How do you grip a surface where lysine and arginine side chains stand among exposed backbone groups and small nonpolar patches? A binder has to answer the charges, replace hydrogen bonds to water and fit the shape, all at once. That is the problem posed by our target, an Arm DNA-binding domain-containing protein from Gammaproteobacteria.

Here is its sequence: MQKSFRFTNSSIKALPANTDTKSTELEVSDTEVIGLKCLSGRTGNKRFLLRYTFHGTKKSISIGRFPEIDVGTARQIARRHKEAIALGNDPKAERDNYRAMPTLSEFFHLTYVPFIKRHKKS

We start from this antibody Fv: VH: QVQLVQSGAEVKKPGASVKVSCKASGYTFTSYAMNWVRQAPRQGLEWMGMIWPNSGEARYAQKFKDRVTMTRDTSTSTVYMELSSLRSEDTAVYYCARFGIGEGEHYEHYWGQGTLVTVSS VL: DIVMTQTPLSLSVTPGQPASISCRSSESLESIDGPIELYWYLHKPGQPPQLLIHLASERASGVPDRFSGSGSGTDFTLKISRVEAEDVGVYYCMQDKGWYDTFGGGTKVEIK

In silico complex, binder last:
């Protein structure tokens, strides 16, 4: 099966559902937007993500599910992320920071307590 | 050579069900979705749904979703379309079709020869 | 569902003359950064449908260059630069923008 091609809604819909028990999804790559992937799940559901490299580290960020996000919209979102990357911003890190923002208690233990220990021993 | 060979014509009464088969050859059966399209007399083409033969999962047009079931047998490379609670307006030629995947020279669509289903009292 | 409307319903053409078929969608088929999922078929009685044009303007394999597709937004056109006897049949547009495909009502092309 061809794993890299110009995405169309027709080609995305025609991708087989994933039946490989060693992976959760079948992955294919768009030739139009480098790094844009479509993932086909067990039920034939389709979703998009962008794989990219940021400061030497390989990362990925989810884009959305077909058909709420079709090929054209997925490409538009992927290009916006690539613009941010070109300007030195990591879209995955920003999304993860928002979602993983510590509670006041977690922040105290992750930052303040270790800081207090280091400075009291000096 | 890609071929889609369908089962023969059928005559049914209103309220019955019909199951049309489509045997695929000349390609990897489980790598492509199969579509079903019908044409009633003096009417246009109408998409009914699709199935992924590797998993058996299907998507149905809203008009048919309560009456249509699509299945497959991977050992015989055959898909099936069953339409229940038949009405006279279901009289049509029913086609299976494999639409293109990928890009370039292989955007080709392949169609079965069609199966006439006649629903009459 | 997206409704596809074709005009004219029928067309009688002198051999060697051009023909033009219009297809309009109830919603835009434009994708900001993707292909326009619009297809043209020719259906002759007793034969399965034959794909002519995919993605609004790209000819399918083996289709003569006298066939061309164009359009954007909700308005699409199939042109036959010189109609030949083998071009007789019913022409359909089809959209493929989501899970659910829909066809136009068809345009019958005949030779005068």
């Amino acid at each position: 099966m061809q794993k890299s091609f110009r995405f169309t809604n027709s080609s995305i819909k025609a991708l087989p559902a994933n039946t490989d028990t060693k992976s959760t999804e079948l992955e294919v790559s768009d030739t139009e937007v480098i790094g844009l992937k479509c993932l086909s799940g067990r039920t034939g559901n389709k979703r998009f993500l962008l794989r990219y490299t940021f400061h030497g580290t390989k990362k990925s960020i989810s884009i959305g599910r077909f058909p709420e996000i079709d090929v054209g919209t997925a490409r538009q979102i992927a290009r916006r992320h690539k613009e941010a990357i070109a300007l030195g911003n990591d879209p995955k890190a920003e999304r993860d920071n928002y979602r993983a923002m510590p509670t006041l208690s977690e922040f105290f233990h992750l930052t303040y307590v270790p800081f207090i220990k280091r400075h009291k021993k000096s | 050579q890609v071929q889609l060979v369908q089962s023969g014509a059928e005559v049914k009464k209103p309220g019955a069900s019909v199951k049309v088969s489509c045997k695929a050859s000349g390609y990897t059966f489980t790598s492509y979705a199969m579509n079903w399209v019908r044409q009633a007399p003096r009417q246009g083409l109408e998409w009914m749904g699709m199935i992924w033969p590797n998993s058996g999962e299907a998507r149905y047009a809203q008009k048919f979703k309560d009456r249509v079931t699509m299945t497959r047998d991977t050992s015989t490379s055959t898909v099936y379309m069953e339409l229940s609670s038949l009405r006279s307006e279901d009289t049509a030629v029913y086609y299976c079709a494999r639409f293109g995947i990928g890009e370039g020279e292989h955007y080709e669509h392949y169609w079965g020869q069609g199966t006439l289903v006649t629903v009459s009292s | 569902d997206i409704v596809m409307t074709q005009t004219p319903l029928s067309l009688s053409v002198t051999p060697g003359q051009p023909a033009s078929i219009s297809c309009r969608s109830s919603e835009s088929l434009e994708s900001i950064d993707g292909p326009i999922e619009l297809y043209w078929y020719l259906h002759k009685p007793g034969q399965p449908p034959q794909l002519l044009i995919h993605l609004a303007s790209e000819r399918a394999s083996g289709v003569p260059d006298r066939f061309s597709g164009s359009g954007s937004g909700t308005d699409f056109t199939l042109k036959i630069s010189r109609v030949e006897a083998e071009d007789v049949g019913v022409y359909y547009c089809m959209q493929d923008k989501g899970w659910y495909d829909t066809f136009g009502g068809g345009t019958k092309v005949e030779i005068k």

Every structure and binding outcome here is a computational prediction, not a measurement. H: and L: mark the antibody's heavy and light chains, and unprefixed residues are the target's. Numbering is sequential along each chain. Each mutant is compared with the parent sequence, the best design so far.

We begin in CDR-L3 with L:Trp99Leu. The tryptophan rests against Lys13, Phe66 and Pro67. Predicted binding is greatly reduced, and no reliable complex emerges. Leucine probably cannot cover this patch as the broad indole ring does.

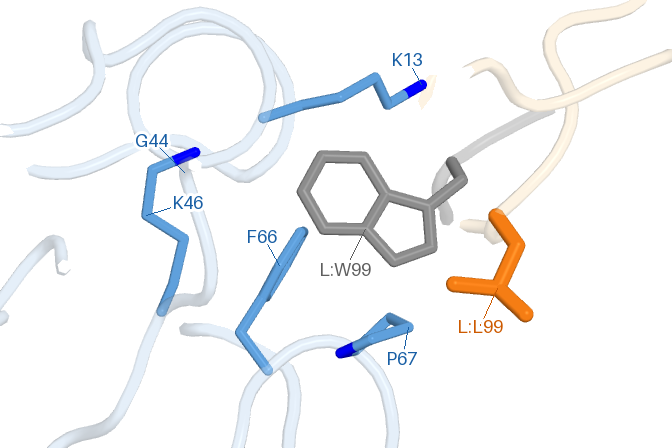
L:Trp99Leu near Lys13, Phe66 and Pro67, with the old side chain gray, the new one orange and target residues blue. Here and below, any dashes link polar atoms that lie close in one sampled model; the text follows the consensus of the predictions, so the two can differ.

Next come H:Met50Asp, H:Gly102Phe and L:Ile32Gln together. The methionine lies against Lys13, the glycine skims Gln2, Phe5 and Ser11, and the isoleucine grazes Gln76. Computed binding goes down sharply. Without a trustworthy structure, we can only suspect a buried charge or crowding by the new ring.

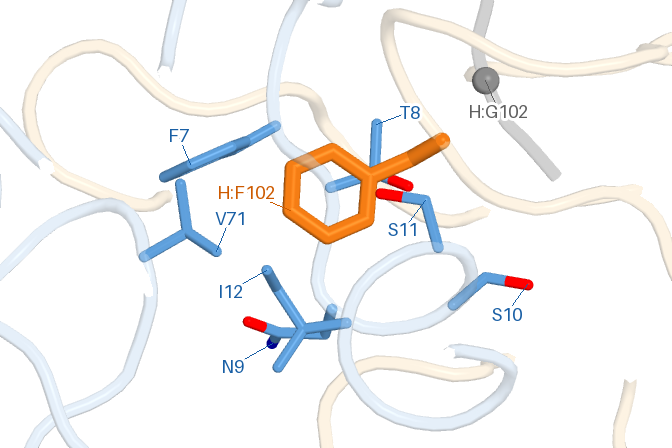
H:Gly102Phe overlaid on the parent's pose, near Phe7, Thr8 and Ser11.

Now take H:Ser31Leu with L:Leu55Asn. The serine brushes Ala14 and Pro16, while the leucine presses on Thr8. The modelled interaction gets much weaker, leaving the placement uncertain. Lost nonpolar contact with Thr8 is a plausible cause, though the swaps are not separated.

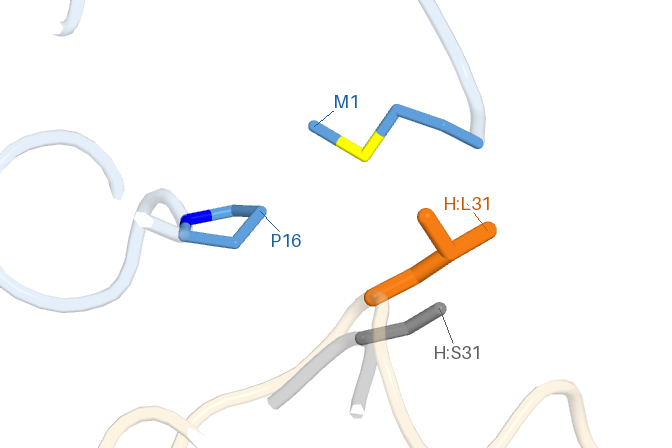
H:Ser31Leu beside Met1 and Pro16.

In CDR-H2, H:Trp52Tyr replaces a ring that hydrogen-bonds to the Lys13 and Leu15 backbone and sits against Pro16 and Gly44. This swap is predicted to improve binding, and we carry it forward. Tyrosine keeps the Lys13 bond and nestles against Leu15, Pro16 and Gly44. A smaller aromatic that still donates a hydrogen bond may fit better between these loops.

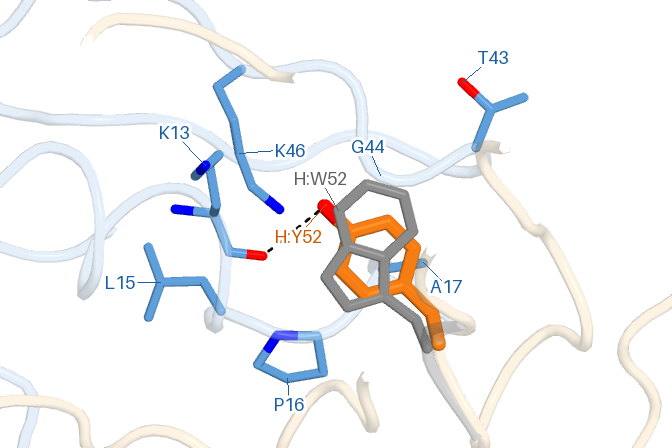
H:Trp52Tyr among Lys13, Leu15, Pro16 and Gly44.

H:Ala33Phe changes a CDR-H1 residue that touches Ala14 and shares a backbone hydrogen bond with it. Down goes computed binding, by a wide margin. No dependable complex results, probably because backbones this close leave no room for a ring.

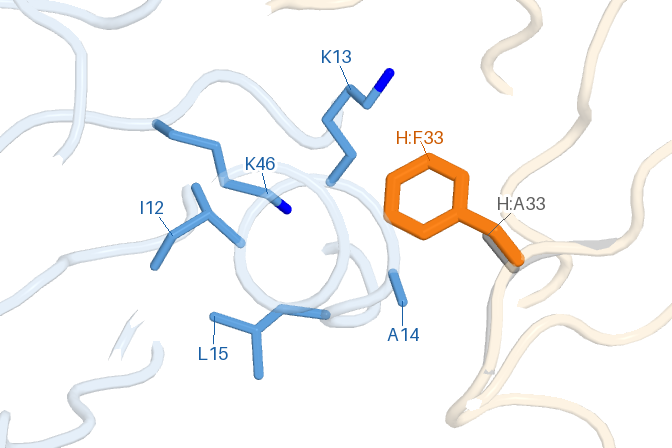
H:Ala33Phe overlaid on the parent's pose, near Lys13, Ala14 and Leu15.

Consider L:Ser31Lys with L:Asp101His. The serine lightly touches Gly72 and Thr73, and the aspartate forms a salt bridge with Lys13. Predicted binding is severely reduced, with no convincing bound arrangement. Adding a positive charge while removing a negative one may suit this basic surface poorly.

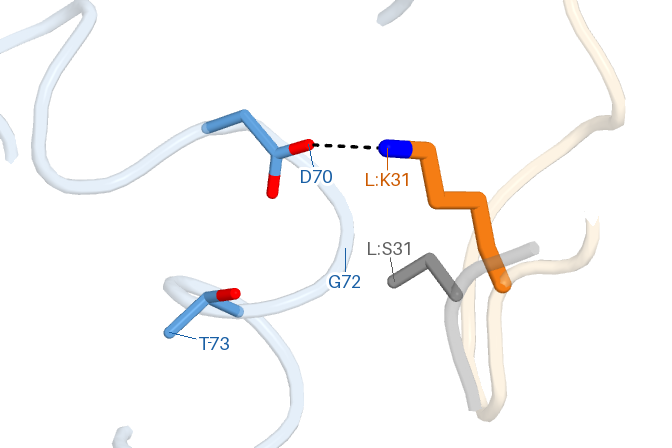
L:Ser31Lys near Asp70, Gly72 and Thr73.

Back in CDR-H2, H:Glu57Tyr replaces a glutamate lying against Thr43. The modelled interaction gets weaker. Tyrosine still meets Thr43, and H:Tyr107 gains contact with Thr8, but H:Ile101 leaves Phe5 and L:Asp33 loses its backbone hydrogen bond to Arg75. Added bulk or lost charge may shift the whole fit.

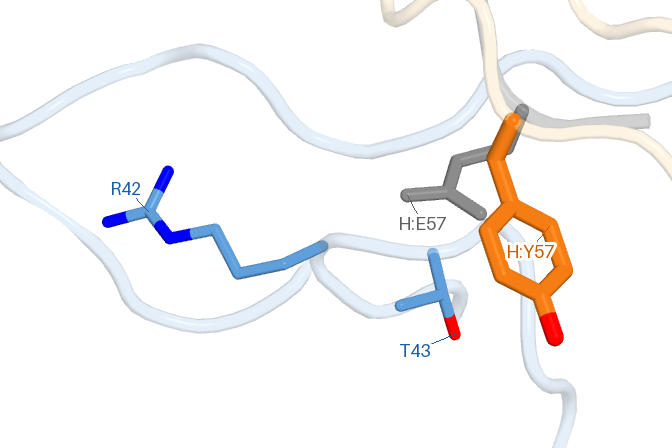
H:Glu57Tyr beside Arg42 and Thr43.

With L:Trp99Asp we revisit the ring covering Lys13, Phe66 and Pro67. The swap is predicted to impair binding badly, and gives no credible complex. Although aspartate could pair with lysine, this patch apparently needs nonpolar area more than charge.

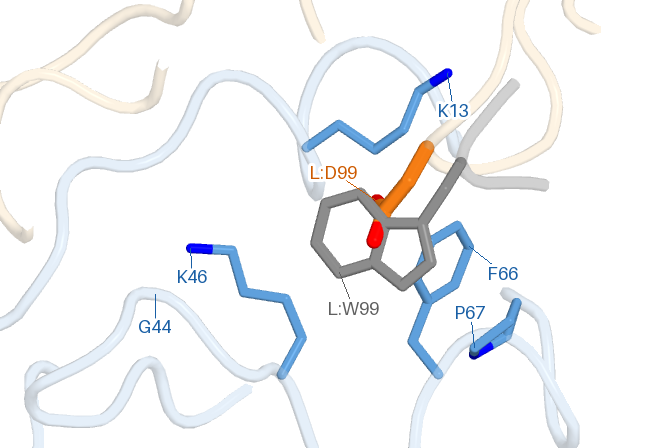
L:Trp99Asp overlaid on the parent's pose, near Lys13, Phe66 and Pro67.

Another mutant combines H:Ser55Asn, L:Lys97Ser and L:Trp99Phe. The serine skirts Ala17, Thr19 and Arg42. The lysine pairs with Asp70 and bonds through its backbone to Asn9, and the tryptophan covers the patch just described. Computed binding goes far down, and the new contacts are uncertain. Phenylalanine may be too small, or the lost salt bridge may matter.

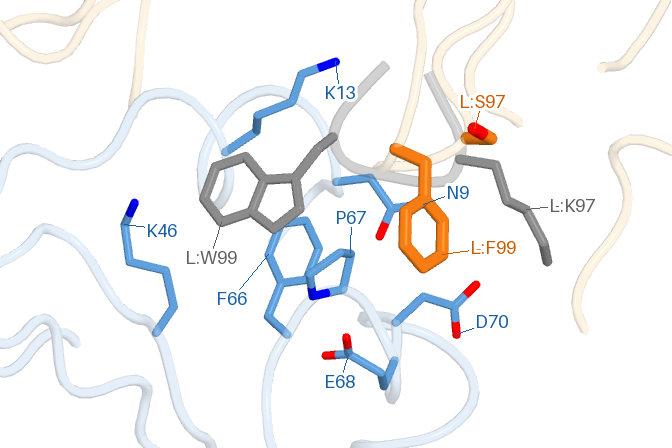
L:Trp99Phe and L:Lys97Ser near Asn9, Lys13, Phe66 and Asp70.

What about H:Ser31Met? This CDR-H1 serine has only glancing contact with Met1, Ala14 and Pro16. Predicted binding is essentially unchanged, so the parent sequence stays. Methionine settles against Met1, but contact with a presumably mobile chain end may be worth little.

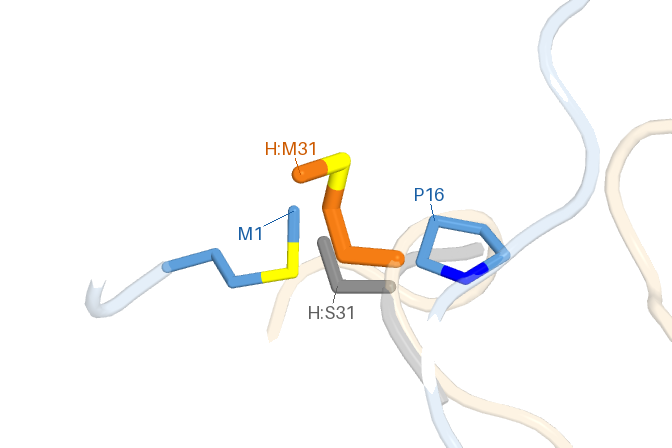
H:Ser31Met beside Met1 and Pro16.

H:Ala33Tyr with L:Lys97His alters both the alanine against Ala14 and the lysine engaging Asn9 and Asp70. The modelled interaction gets far weaker, and no placement is reliable. Crowding at H:33 would echo the phenylalanine result, although losing the Asp70 pairing could contribute.

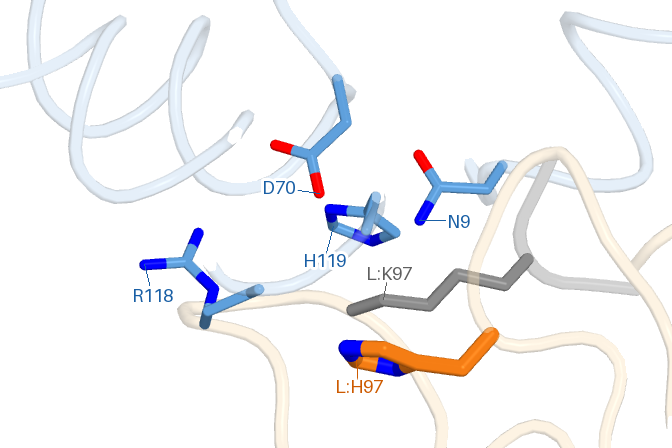
L:Lys97His near Asn9 and Asp70.

Now we have H:His106Trp, L:Gly98Tyr and L:Asp101Pro. The histidine leans on Gln2, while the glycine's backbone and the aspartate's charge both hold Lys13. Predicted binding is reduced. The tyrosine keeps the backbone bond and reaches His119, but tryptophan only grazes Gln2, proline hardly meets Lys13, and L:Asp96 loses its backbone bond to Asn9. These losses seem to outweigh fresh CDR-L1 contacts with Ser10, Gly72 and Gln76.

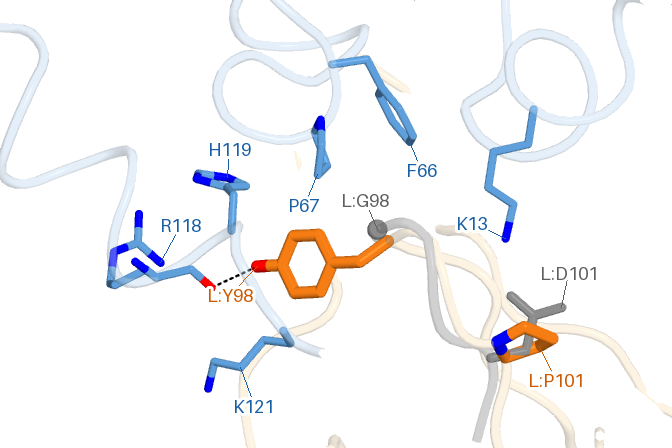
L:Gly98Tyr and L:Asp101Pro near Lys13 and His119.

Then come H:Tyr32Arg, H:Asn54His and L:Pro35Ala. The tyrosine brushes Ala14, the asparagine bonds to the Ala17 backbone and touches Thr19, and the proline rests on Thr8. Computed binding goes down steeply, with no clear structure to inspect. Histidine may miss the asparagine's hydrogen bond, but any of these swaps could be responsible.

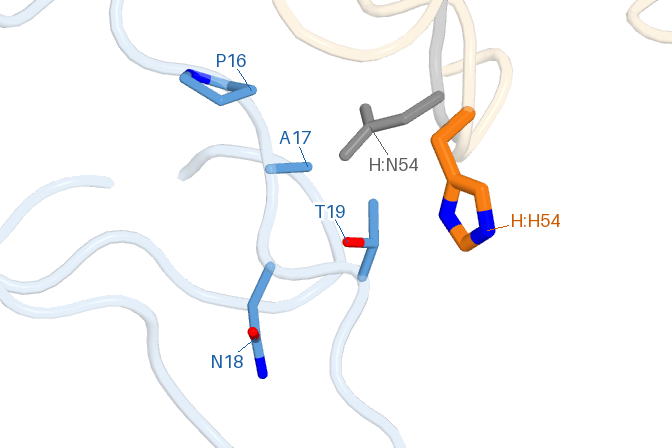
H:Asn54His beside Ala17 and Thr19.

Our next mutant carries H:Glu57Asp, H:Gly100Thr and H:Glu103Asp. H:Glu57 touches Thr43, and the glycine skims Ser10, Ser11 and Ala14. H:Glu103, in CDR-H3, lies against Phe5 and Arg6 and bonds to the latter's backbone. The modelled interaction gets stronger, and all three swaps join the parent sequence. The aspartates keep the Thr43 and Arg6 contacts, threonine has no steady partner, and L:Asp96 gains a bond to the Ser10 backbone. Shorter acids may hold these contacts with less flexibility to lose, though no swap earns individual credit.

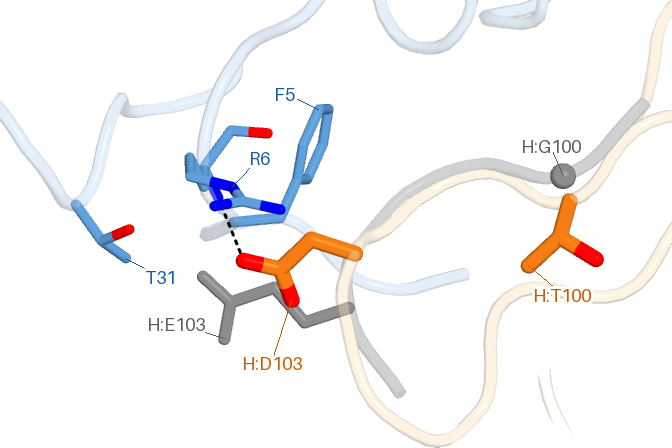
H:Glu103Asp and H:Gly100Thr with Phe5, Arg6 and Thr31.

Turn to L:Glu37Asp with L:Asp101Ser. The CDR-L1 glutamate touches Thr8 and Asn9 and bonds to the Asn9 backbone, and the aspartate pairs with Lys13. Computed binding goes up, so both swaps are kept. L:Asp37 bonds to the backbone of Asn9 and Ser10 and to the Asn9 side chain, while L:Ser101 hydrogen-bonds to Lys13. Nearby, H:Tyr107 meets Thr8, L:Asp96 switches to the Ser10 side chain, and CDR-L3 gives up backbone bonds to Asn9. Helices expose backbone NH groups where they begin, so the shorter acid may cap this one better.

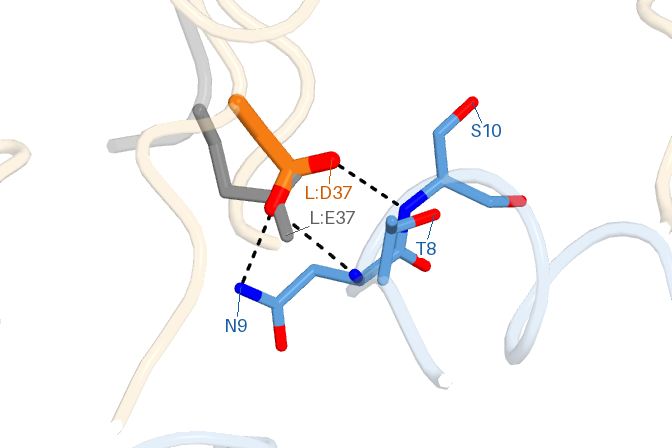
L:Glu37Asp beside Thr8, Asn9 and Ser10.

H:Gly104Gln, L:Tyr39Asn and L:Tyr100Pro change residues with only faint contacts: the first with Arg6, the second with Thr8 and Ser10, the third with Lys13. Together they are predicted to impair binding greatly. None of the replacements engages the target steadily, and backbone bonds vanish from H:Ala33 to Ala14, L:Asp33 to Arg75 and L:Trp99 to Lys13. The original residues may support the loops' shapes.

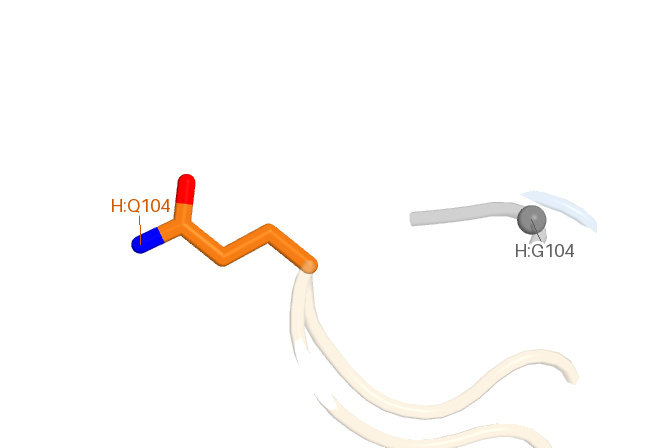
H:Gly104Gln with the parent overlaid on the new pose and no target residue close enough to draw.

The best design therefore carries H:Trp52Tyr, H:Glu57Asp, H:Gly100Thr, H:Glu103Asp, L:Glu37Asp and L:Asp101Ser, and its predicted binding is greatly improved over the start.

Its sequence is: VH: QVQLVQSGAEVKKPGASVKVSCKASGYTFTSYAMNWVRQAPRQGLEWMGMIYPNSGDARYAQKFKDRVTMTRDTSTSTVYMELSSLRSEDTAVYYCARFTIGDGEHYEHYWGQGTLVTVSS VL: DIVMTQTPLSLSVTPGQPASISCRSSESLESIDGPIDLYWYLHKPGQPPQLLIHLASERASGVPDRFSGSGSGTDFTLKISRVEAEDVGVYYCMQDKGWYSTFGGGTKVEIK

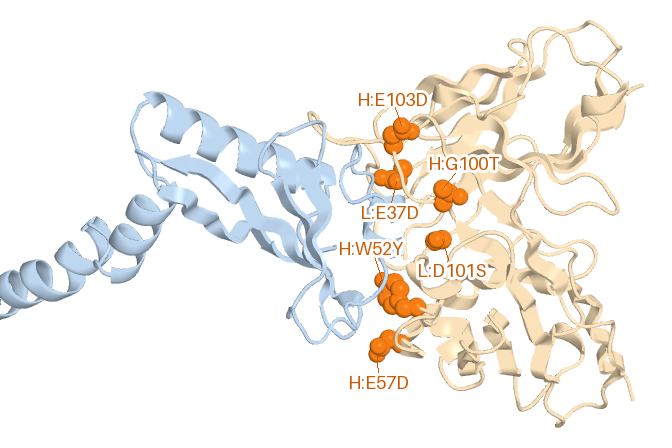
The whole final complex, with the target pale blue, the binder pale orange and side chains changed from the start as orange spheres.

So what does this target want? The predictions favor a binder that surrounds Lys13, with tryptophan at L:99 extending over Phe66 and Pro67, an acid at L:96 and a small hydrogen-bonding residue at L:101. Single swaps also support tyrosine at H:52 and a small side chain at H:33. Combined swaps suggest short acids at L:37, against the start of the helix, and at H:57 and H:103. Salt bridges from L:Asp33 to Arg79, L:Glu58 to Arg6 and L:Lys97 to Asp70 round out the modelled interface, though none is tested alone.

The predictions argue against aromatic rings at H:33 or H:57 and against shrinking L:99. More tentatively, they warn against adding positive charge or disturbing the residues that may hold the binding loops in shape.